# Designing a nanobody against sand fly SL1

A tryptophan on one of its helices is the most distinctive residue of this site on SL1, a protein of the sand fly Lutzomyia longipalpis. The structures and binding effects described here are model predictions, and experiments might show otherwise.

Target sequence: MNHLCFIIIALFFLVQQSLAEHPEEKCIRELARTDENCILHCTYSYYGFVDKNFRIAKKHVQKFKKILVTFDAVPKKEKKKLLEHIEACADSANADQPQTKDEKCTKINKYYRCVVDGKILPWNSYADAIIKFDKTLNV

Starting nanobody: EVQLVESGGGLVQPGGSLRLSCVGSGRNLRPAYMGWYRQAPGQEPEFLARIYRNGSTDYADSVKGRFTISRDLAKSTVYLQMDYLKPEDTAVYYCNARFPSTLYPAWGQGTQVTVSS

Predicted structure:
Amino acid sequence: MNHLCFIIIALFFLVQQSLAEHPEEKCIRELARTDENCILHCTYSYYGFVDKNFRIAKKHVQKFKKILVTFDAVPKKEKKKLLEHIEACADSANADQPQTKDEKCTKINKYYRCVVDGKILPWNSYADAIIKFDKTLNV
Amino acid sequence: EVQLVESGGGLVQPGGSLRLSCVGSGRNLRPAYMGWYRQAPGQEPEFLARIYRNGSTDYADSVKGRFTISRDLAKSTVYLQMDYLKPEDTAVYYCNARFPSTLYPAWGQGTQVTVSS
Repeated sequence: MNHLCFIIIALFFLVQQSLAEHPEEKCIRELARTDENCILHCTYSYYGFVDKNFRIAKKHVQKFKKILVTFDAVPKKEKKKLLEHIEACADSANADQPQTKDEKCTKINKYYRCVVDGKILPWNSYADAIIKFDKTLNV
Repeated sequence: EVQLVESGGGLVQPGGSLRLSCVGSGRNLRPAYMGWYRQAPGQEPEFLARIYRNGSTDYADSVKGRFTISRDLAKSTVYLQMDYLKPEDTAVYYCNARFPSTLYPAWGQGTQVTVSS
């Protein structure tokens, strides 16, 4: 067996890893060491909960609401309260006028902290729903 | 909520080896991204290694070739094999777990590693 076969096998493994990478894994790989503050924006942009320009538009809020309801983040009787809560958090976040990239990433993190408040949407309930949604992305 | 507990630290001579363990409880670690960090007194935490959900790994240049991250999901455990230890590796070693689309990782309490003659 010659050196060319080992090189081809090594290149195959590298290509396979790159092609199979989950978008959040890419976000972590690219940002965790230099811009950890911005990982959530990267992931939320991929999920459609915000856009690449740090905007939380009506369509992004509707997607976030739909996913949390679809994956049963709260009991049926609490759904209306959850949806009103998410709307209020989006309105609060959109009142910010961030200038720097760091401030824009912080805006998205504040949006998260508003939504995942420990009361209307406890962390475990949020995490369970998001993990179920994430599995449907099939990457 | 998840709890992480590191173990396996201790005193070792330069050139020696240690294997650190990080045991998780409270939640399945399969969907998590696991990492190892260290912090010497008066320094910022330093990233060492990460293992992704698909099993791929990532290393800081300062430890590449000497440290190996691995996991046993059935035991809810992540490992850091540390070889060719140097006095500069002296620090408190922490593991963490990050769950999908959450802002804050869970951290362990840390385990002391001291490399000295």

Numbering runs sequentially along each chain, without an antibody scheme. Each round mutates the parent sequence, the best design so far.

## CDR3 and its neighbours

Round 1 puts serine in place of Pro100 and methionine in place of Ser101, and the result is expected to be a much weaker binder. Met101 keeps the backbone hydrogen bonds to target Glu24 and Tyr126. It loses serine's hydrogen bond to Tyr47 but reaches further, to Thr43, Phe49 and Ile130. Ser100 trades proline's packing on target Ile131 for a hydrogen bond to Glu24, and several CDR2 contacts disappear. Losing the rigid proline may unsettle the loop.

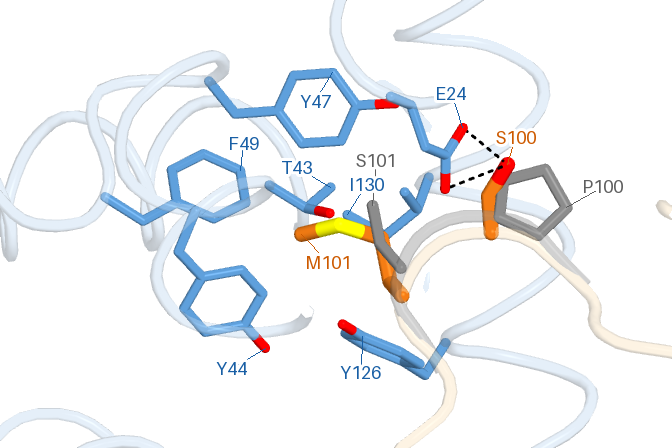
Serine at 100 and methionine at 101 near target Glu24, Tyr47 and Ile130, with old side chains gray, new ones orange and target residues blue. Throughout, dashed lines are the polar contacts of just the one model drawn; some don't hold up in repeat predictions, and the text doesn't count them.

In round 2, lysine in place of Arg27 and histidine in place of Ser101 are predicted to be very damaging. No reliable complex emerges, so only the old contacts guide us. Arg27 lies against target Trp123, hydrogen-bonds to Asn124 and pairs with Asp128. Lysine keeps the charge but lacks the flat guanidinium group, while histidine may fit poorly among the target's tyrosines.

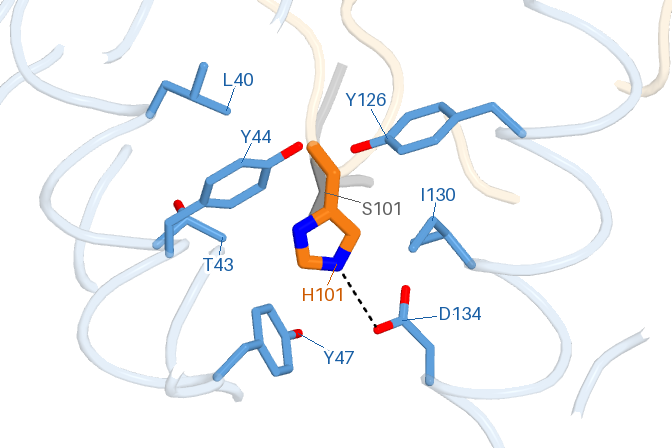
Histidine at 101 near target Tyr44, Tyr47 and Tyr126.

Round 3, with methionine in place of Ser101 and serine in place of Thr102, is expected to enhance affinity. Met101 retains the backbone hydrogen bonds and fits against target Thr43, Tyr47, Ile130 and Phe133, a largely nonpolar pocket suited to a flexible, greasy chain. Ser102 hydrogen-bonds to target Trp123, where threonine only packed. Both mutations enter the parent sequence. Since Met101 also appears in round 1, suspicion there falls on Ser100.

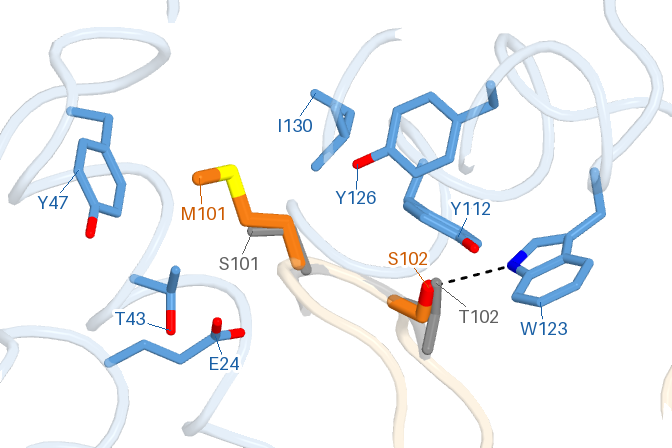
Methionine at 101 and serine at 102 with target Tyr47, Trp123 and Ile130.

Isoleucine in place of Pro31 and threonine in place of Met101, in round 4, are expected to reduce affinity sharply. The model cannot place this variant with confidence. Pro31 rests on target Ile131 and may shape CDR1, and threonine is probably too short to fill the methionine's pocket.

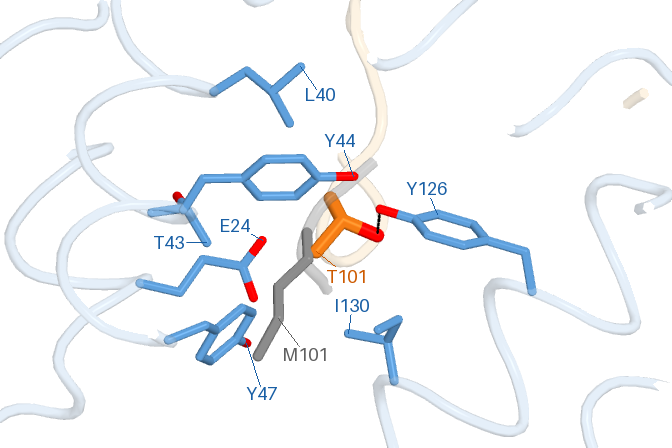
Threonine at 101 among target Thr43, Tyr47 and Ile130.

Round 5 brings glutamine in place of Arg50 and glycine in place of Ser102, giving what is expected to be a far weaker binder. Its position on the target is uncertain. Glycine cannot offer serine's hydroxyl to Trp123 and may loosen the loop, while glutamine shortens a side chain that leans on target Ile28.

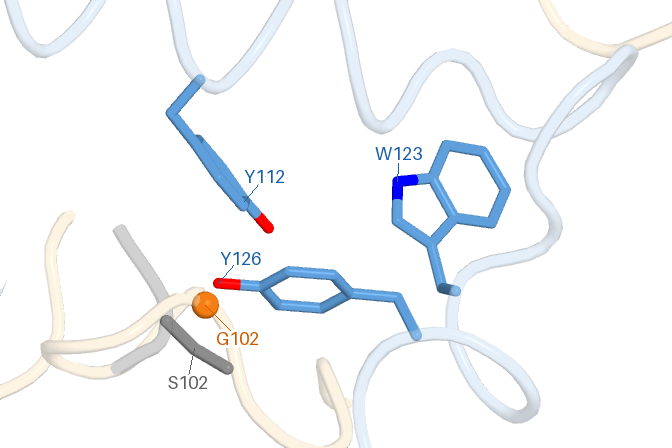
Glycine at 102 beside target Tyr112, Trp123 and Tyr126.

## The surface around target Ile28

For round 6, alanine in place of Tyr52 and glutamine in place of Arg53 are predicted to be highly damaging. No dependable binding mode is found. In the parent sequence, Tyr52 covers target Glu25, Ile28 and Arg29, and Arg53 hydrogen-bonds to His22 and forms a salt bridge with Asp134. The pair removes both a broad ring and a charge.

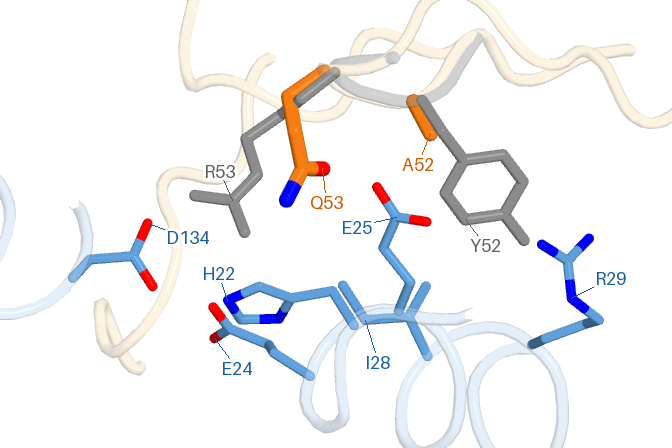
Alanine at 52 and glutamine at 53, laid onto the parent's pose, near target His22, Ile28 and Asp134.

Round 7 tries isoleucine in place of Arg53 and glutamine in place of Arg98, which is expected to reduce affinity greatly. Again the complex is ill defined. Arg98 lies along target Ile28 and pairs with Glu36, so each mutation takes a positive partner from an acidic target residue.

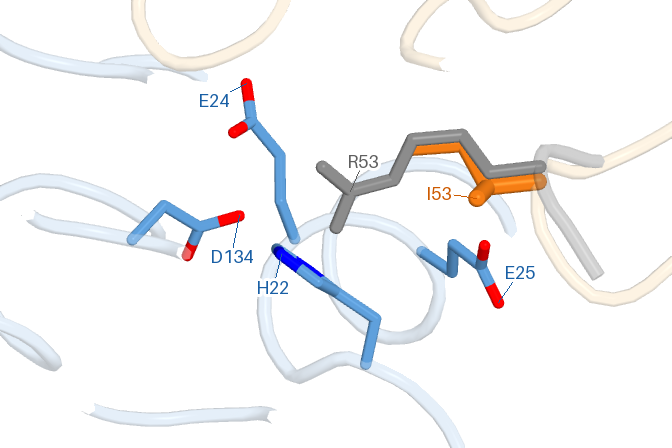
Isoleucine at 53 near target His22, Glu25 and Asp134.

With arginine in place of the binder's Tyr33 and serine in place of Arg50, round 8 is expected to yield a weaker binder. The new arginine still touches target Ile28 but gives up tyrosine's packing on Glu25. Ser50 makes no lasting contact, and the binder's Tyr52 also leaves Ile28. Thinner cover over this hydrophobic residue plausibly explains the loss.

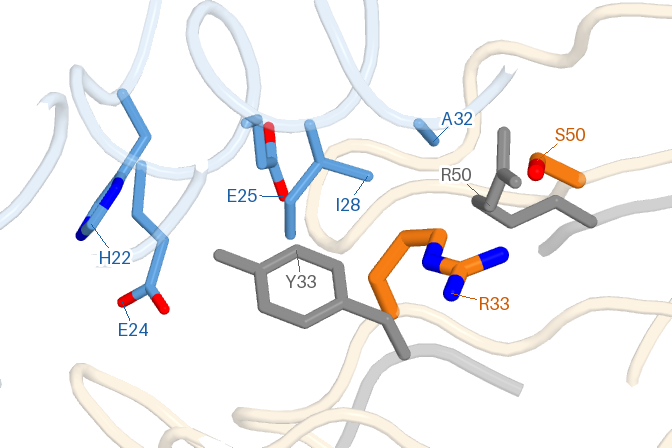
Arginine at 33 and serine at 50 near target Glu25 and Ile28.

Round 9 combines isoleucine in place of Arg98 with valine in place of Phe99 and is predicted to be severely damaging. No trustworthy structure results. Isoleucine cannot pair with target Glu36, and valine offers Trp123 much less surface than phenylalanine's ring.

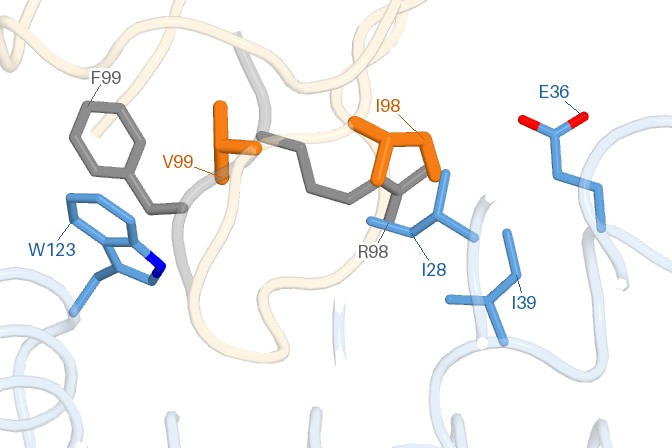
Isoleucine at 98 and valine at 99 with target Ile28, Glu36 and Trp123.

In round 10, phenylalanine in place of Tyr52 and glutamate in place of Asp58 are predicted to be advantageous. Phe52 covers the same target residues, Glu25, Ile28 and Arg29, so the hydroxyl seems dispensable. Glu58 only grazes target Arg29 and Arg33, losing aspartate's salt bridge to the latter, and the binder's Tyr59 loses a backbone hydrogen bond there too. These contacts do not explain the gain. Both mutations join the parent sequence.

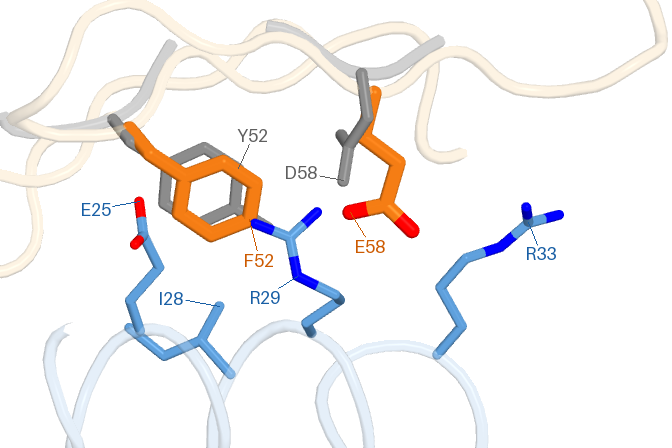
Phenylalanine at 52 and glutamate at 58 facing target Ile28, Arg29 and Arg33.

## The CDR3 pockets and the charged rim

Serine in place of Asn54 and valine in place of Leu103, in round 11, are expected to reduce affinity markedly. Ser54 gains hydrogen bonds to target Glu25, which asparagine hardly reaches. Val103 keeps leucine's contacts with target Leu40, Asn109 and Tyr112 but falls short of Arg113, and the binder's Pro100 leaves Ile131. The new hydrogen bonds apparently cannot offset looser packing.

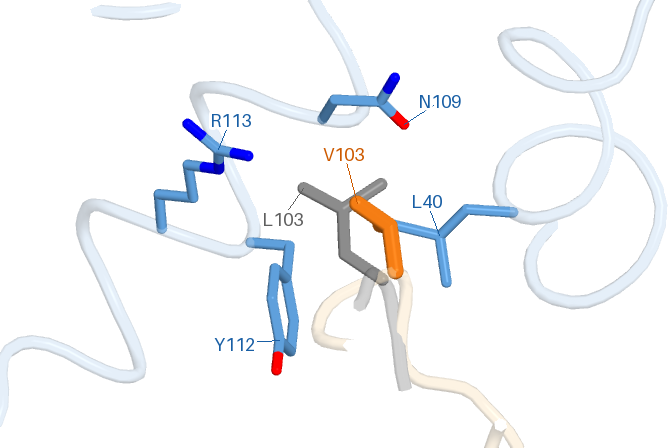
Valine at 103 among target Leu40, Asn109, Tyr112 and Arg113.

Round 12 places glutamine in place of Arg27 and leucine in place of Met101, and this variant is expected to be a much weaker binder. Gln27 merely brushes target Trp123 and Asn124, with no salt bridge to Asp128. Leu101 still occupies the pocket but loses target Thr43, Phe133 and the backbone hydrogen bond to Tyr126. The binder's Val2 and Ser102 also let go of Trp123, suggesting a weakened grip around that ring.

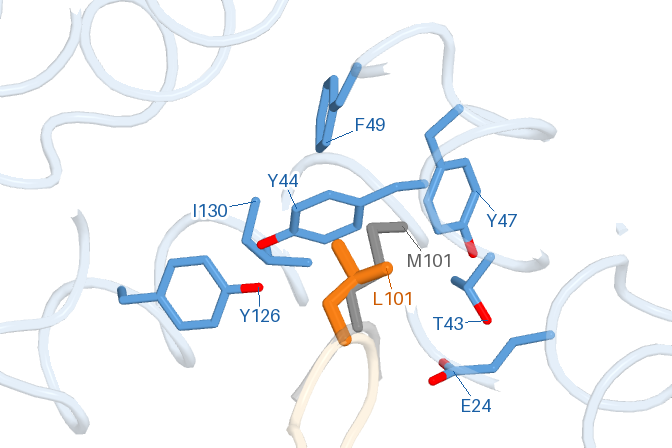
Leucine at 101 near target Tyr44, Tyr47, Tyr126 and Ile130.

Round 13, with tyrosine in place of Pro100 and phenylalanine in place of Leu103, is predicted to be strongly damaging. The nanobody shifts on the target. Tyr100 meets Glu25 and Ile28 instead of Ile131, and Phe103 abandons most of leucine's contacts, only skimming Glu24 and Leu40. The rings may be too bulky for the original fit.

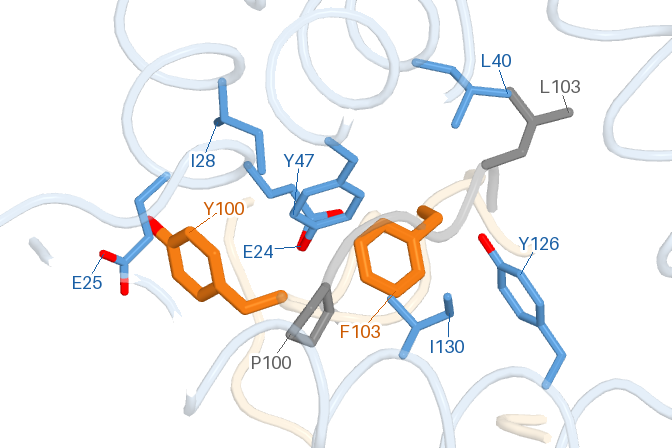
Tyrosine at 100 and phenylalanine at 103 near target Glu24, Ile28 and Leu40.

In round 14, histidine in place of Arg53 and aspartate in place of Arg98 are expected to reduce affinity steeply. The model settles on no convincing arrangement. Histidine, shorter and mostly neutral, is a poor partner for target Asp134, and aspartate would probably repel Glu36.

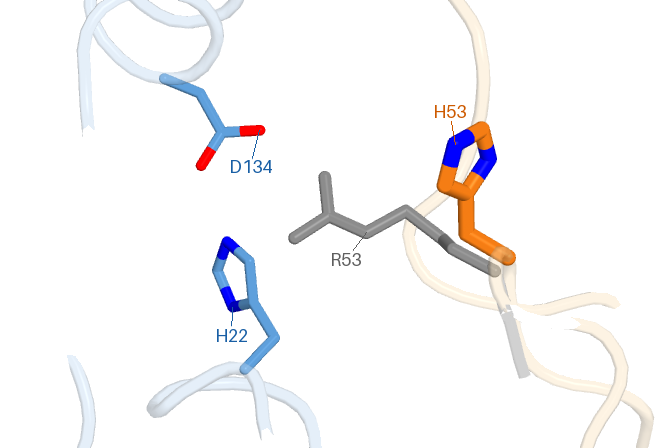
Histidine at 53, laid onto the parent's pose, beside target His22 and Asp134.

Round 15 introduces tryptophan in place of Phe52 and lysine in place of Arg98, a pair predicted to be tolerated, with little change in affinity. Trp52 still covers target Glu25 and Ile28, though not Arg29. Lys98 leaves Ile28 and Glu36 for a salt bridge with Glu24, so positive charge here may matter more than the particular partner. The parent sequence stays as it is.

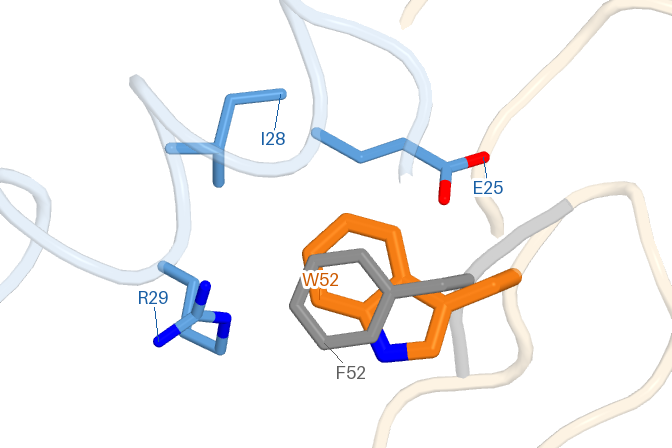
Tryptophan at 52 over target Glu25, Ile28 and Arg29.

## The whole interface

The best design comes from round 10 and carries Phe52, Glu58, Met101 and Ser102. It is expected to be a far stronger binder than the starting nanobody, and its modelled interface is confident.

Final nanobody: EVQLVESGGGLVQPGGSLRLSCVGSGRNLRPAYMGWYRQAPGQEPEFLARIFRNGSTEYADSVKGRFTISRDLAKSTVYLQMDYLKPEDTAVYYCNARFPMSLYPAWGQGTQVTVSS

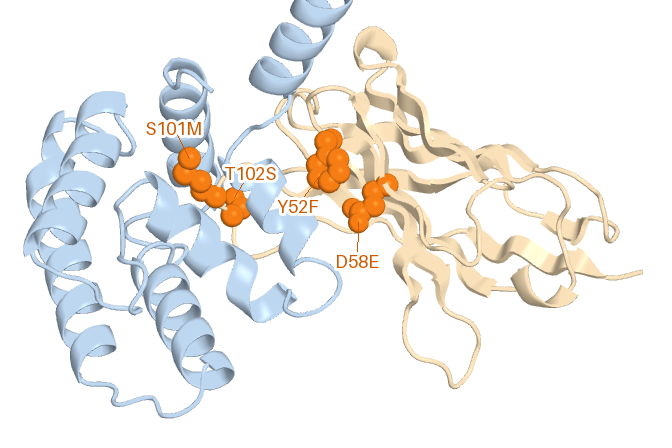
The final complex, with the target pale blue, the binder pale orange and the changed side chains as orange spheres.

Because every round pairs two mutations, preferences at single positions remain inferences. The predictions favor a CDR3 with proline at 100 on target Ile131, methionine at 101 beside Tyr47 and Ile130, and leucine at 103 against Leu40 and Tyr112. Target Trp123 is best surrounded by the binder's Arg27, Phe99 and Ser102, and target Ile28 covered by Tyr33, Arg50 and an aromatic ring at 52.

They also favor positive charge facing the target's acidic residues: arginine at 27 for Asp128, arginine at 53 for Asp134, and arginine or lysine at 98 for Glu36 or Glu24. They disfavor removing those charges, replacing the prolines at 31 and 100, shrinking the rings at 52 and 99, and putting either a smaller or a bulkier side chain at 103.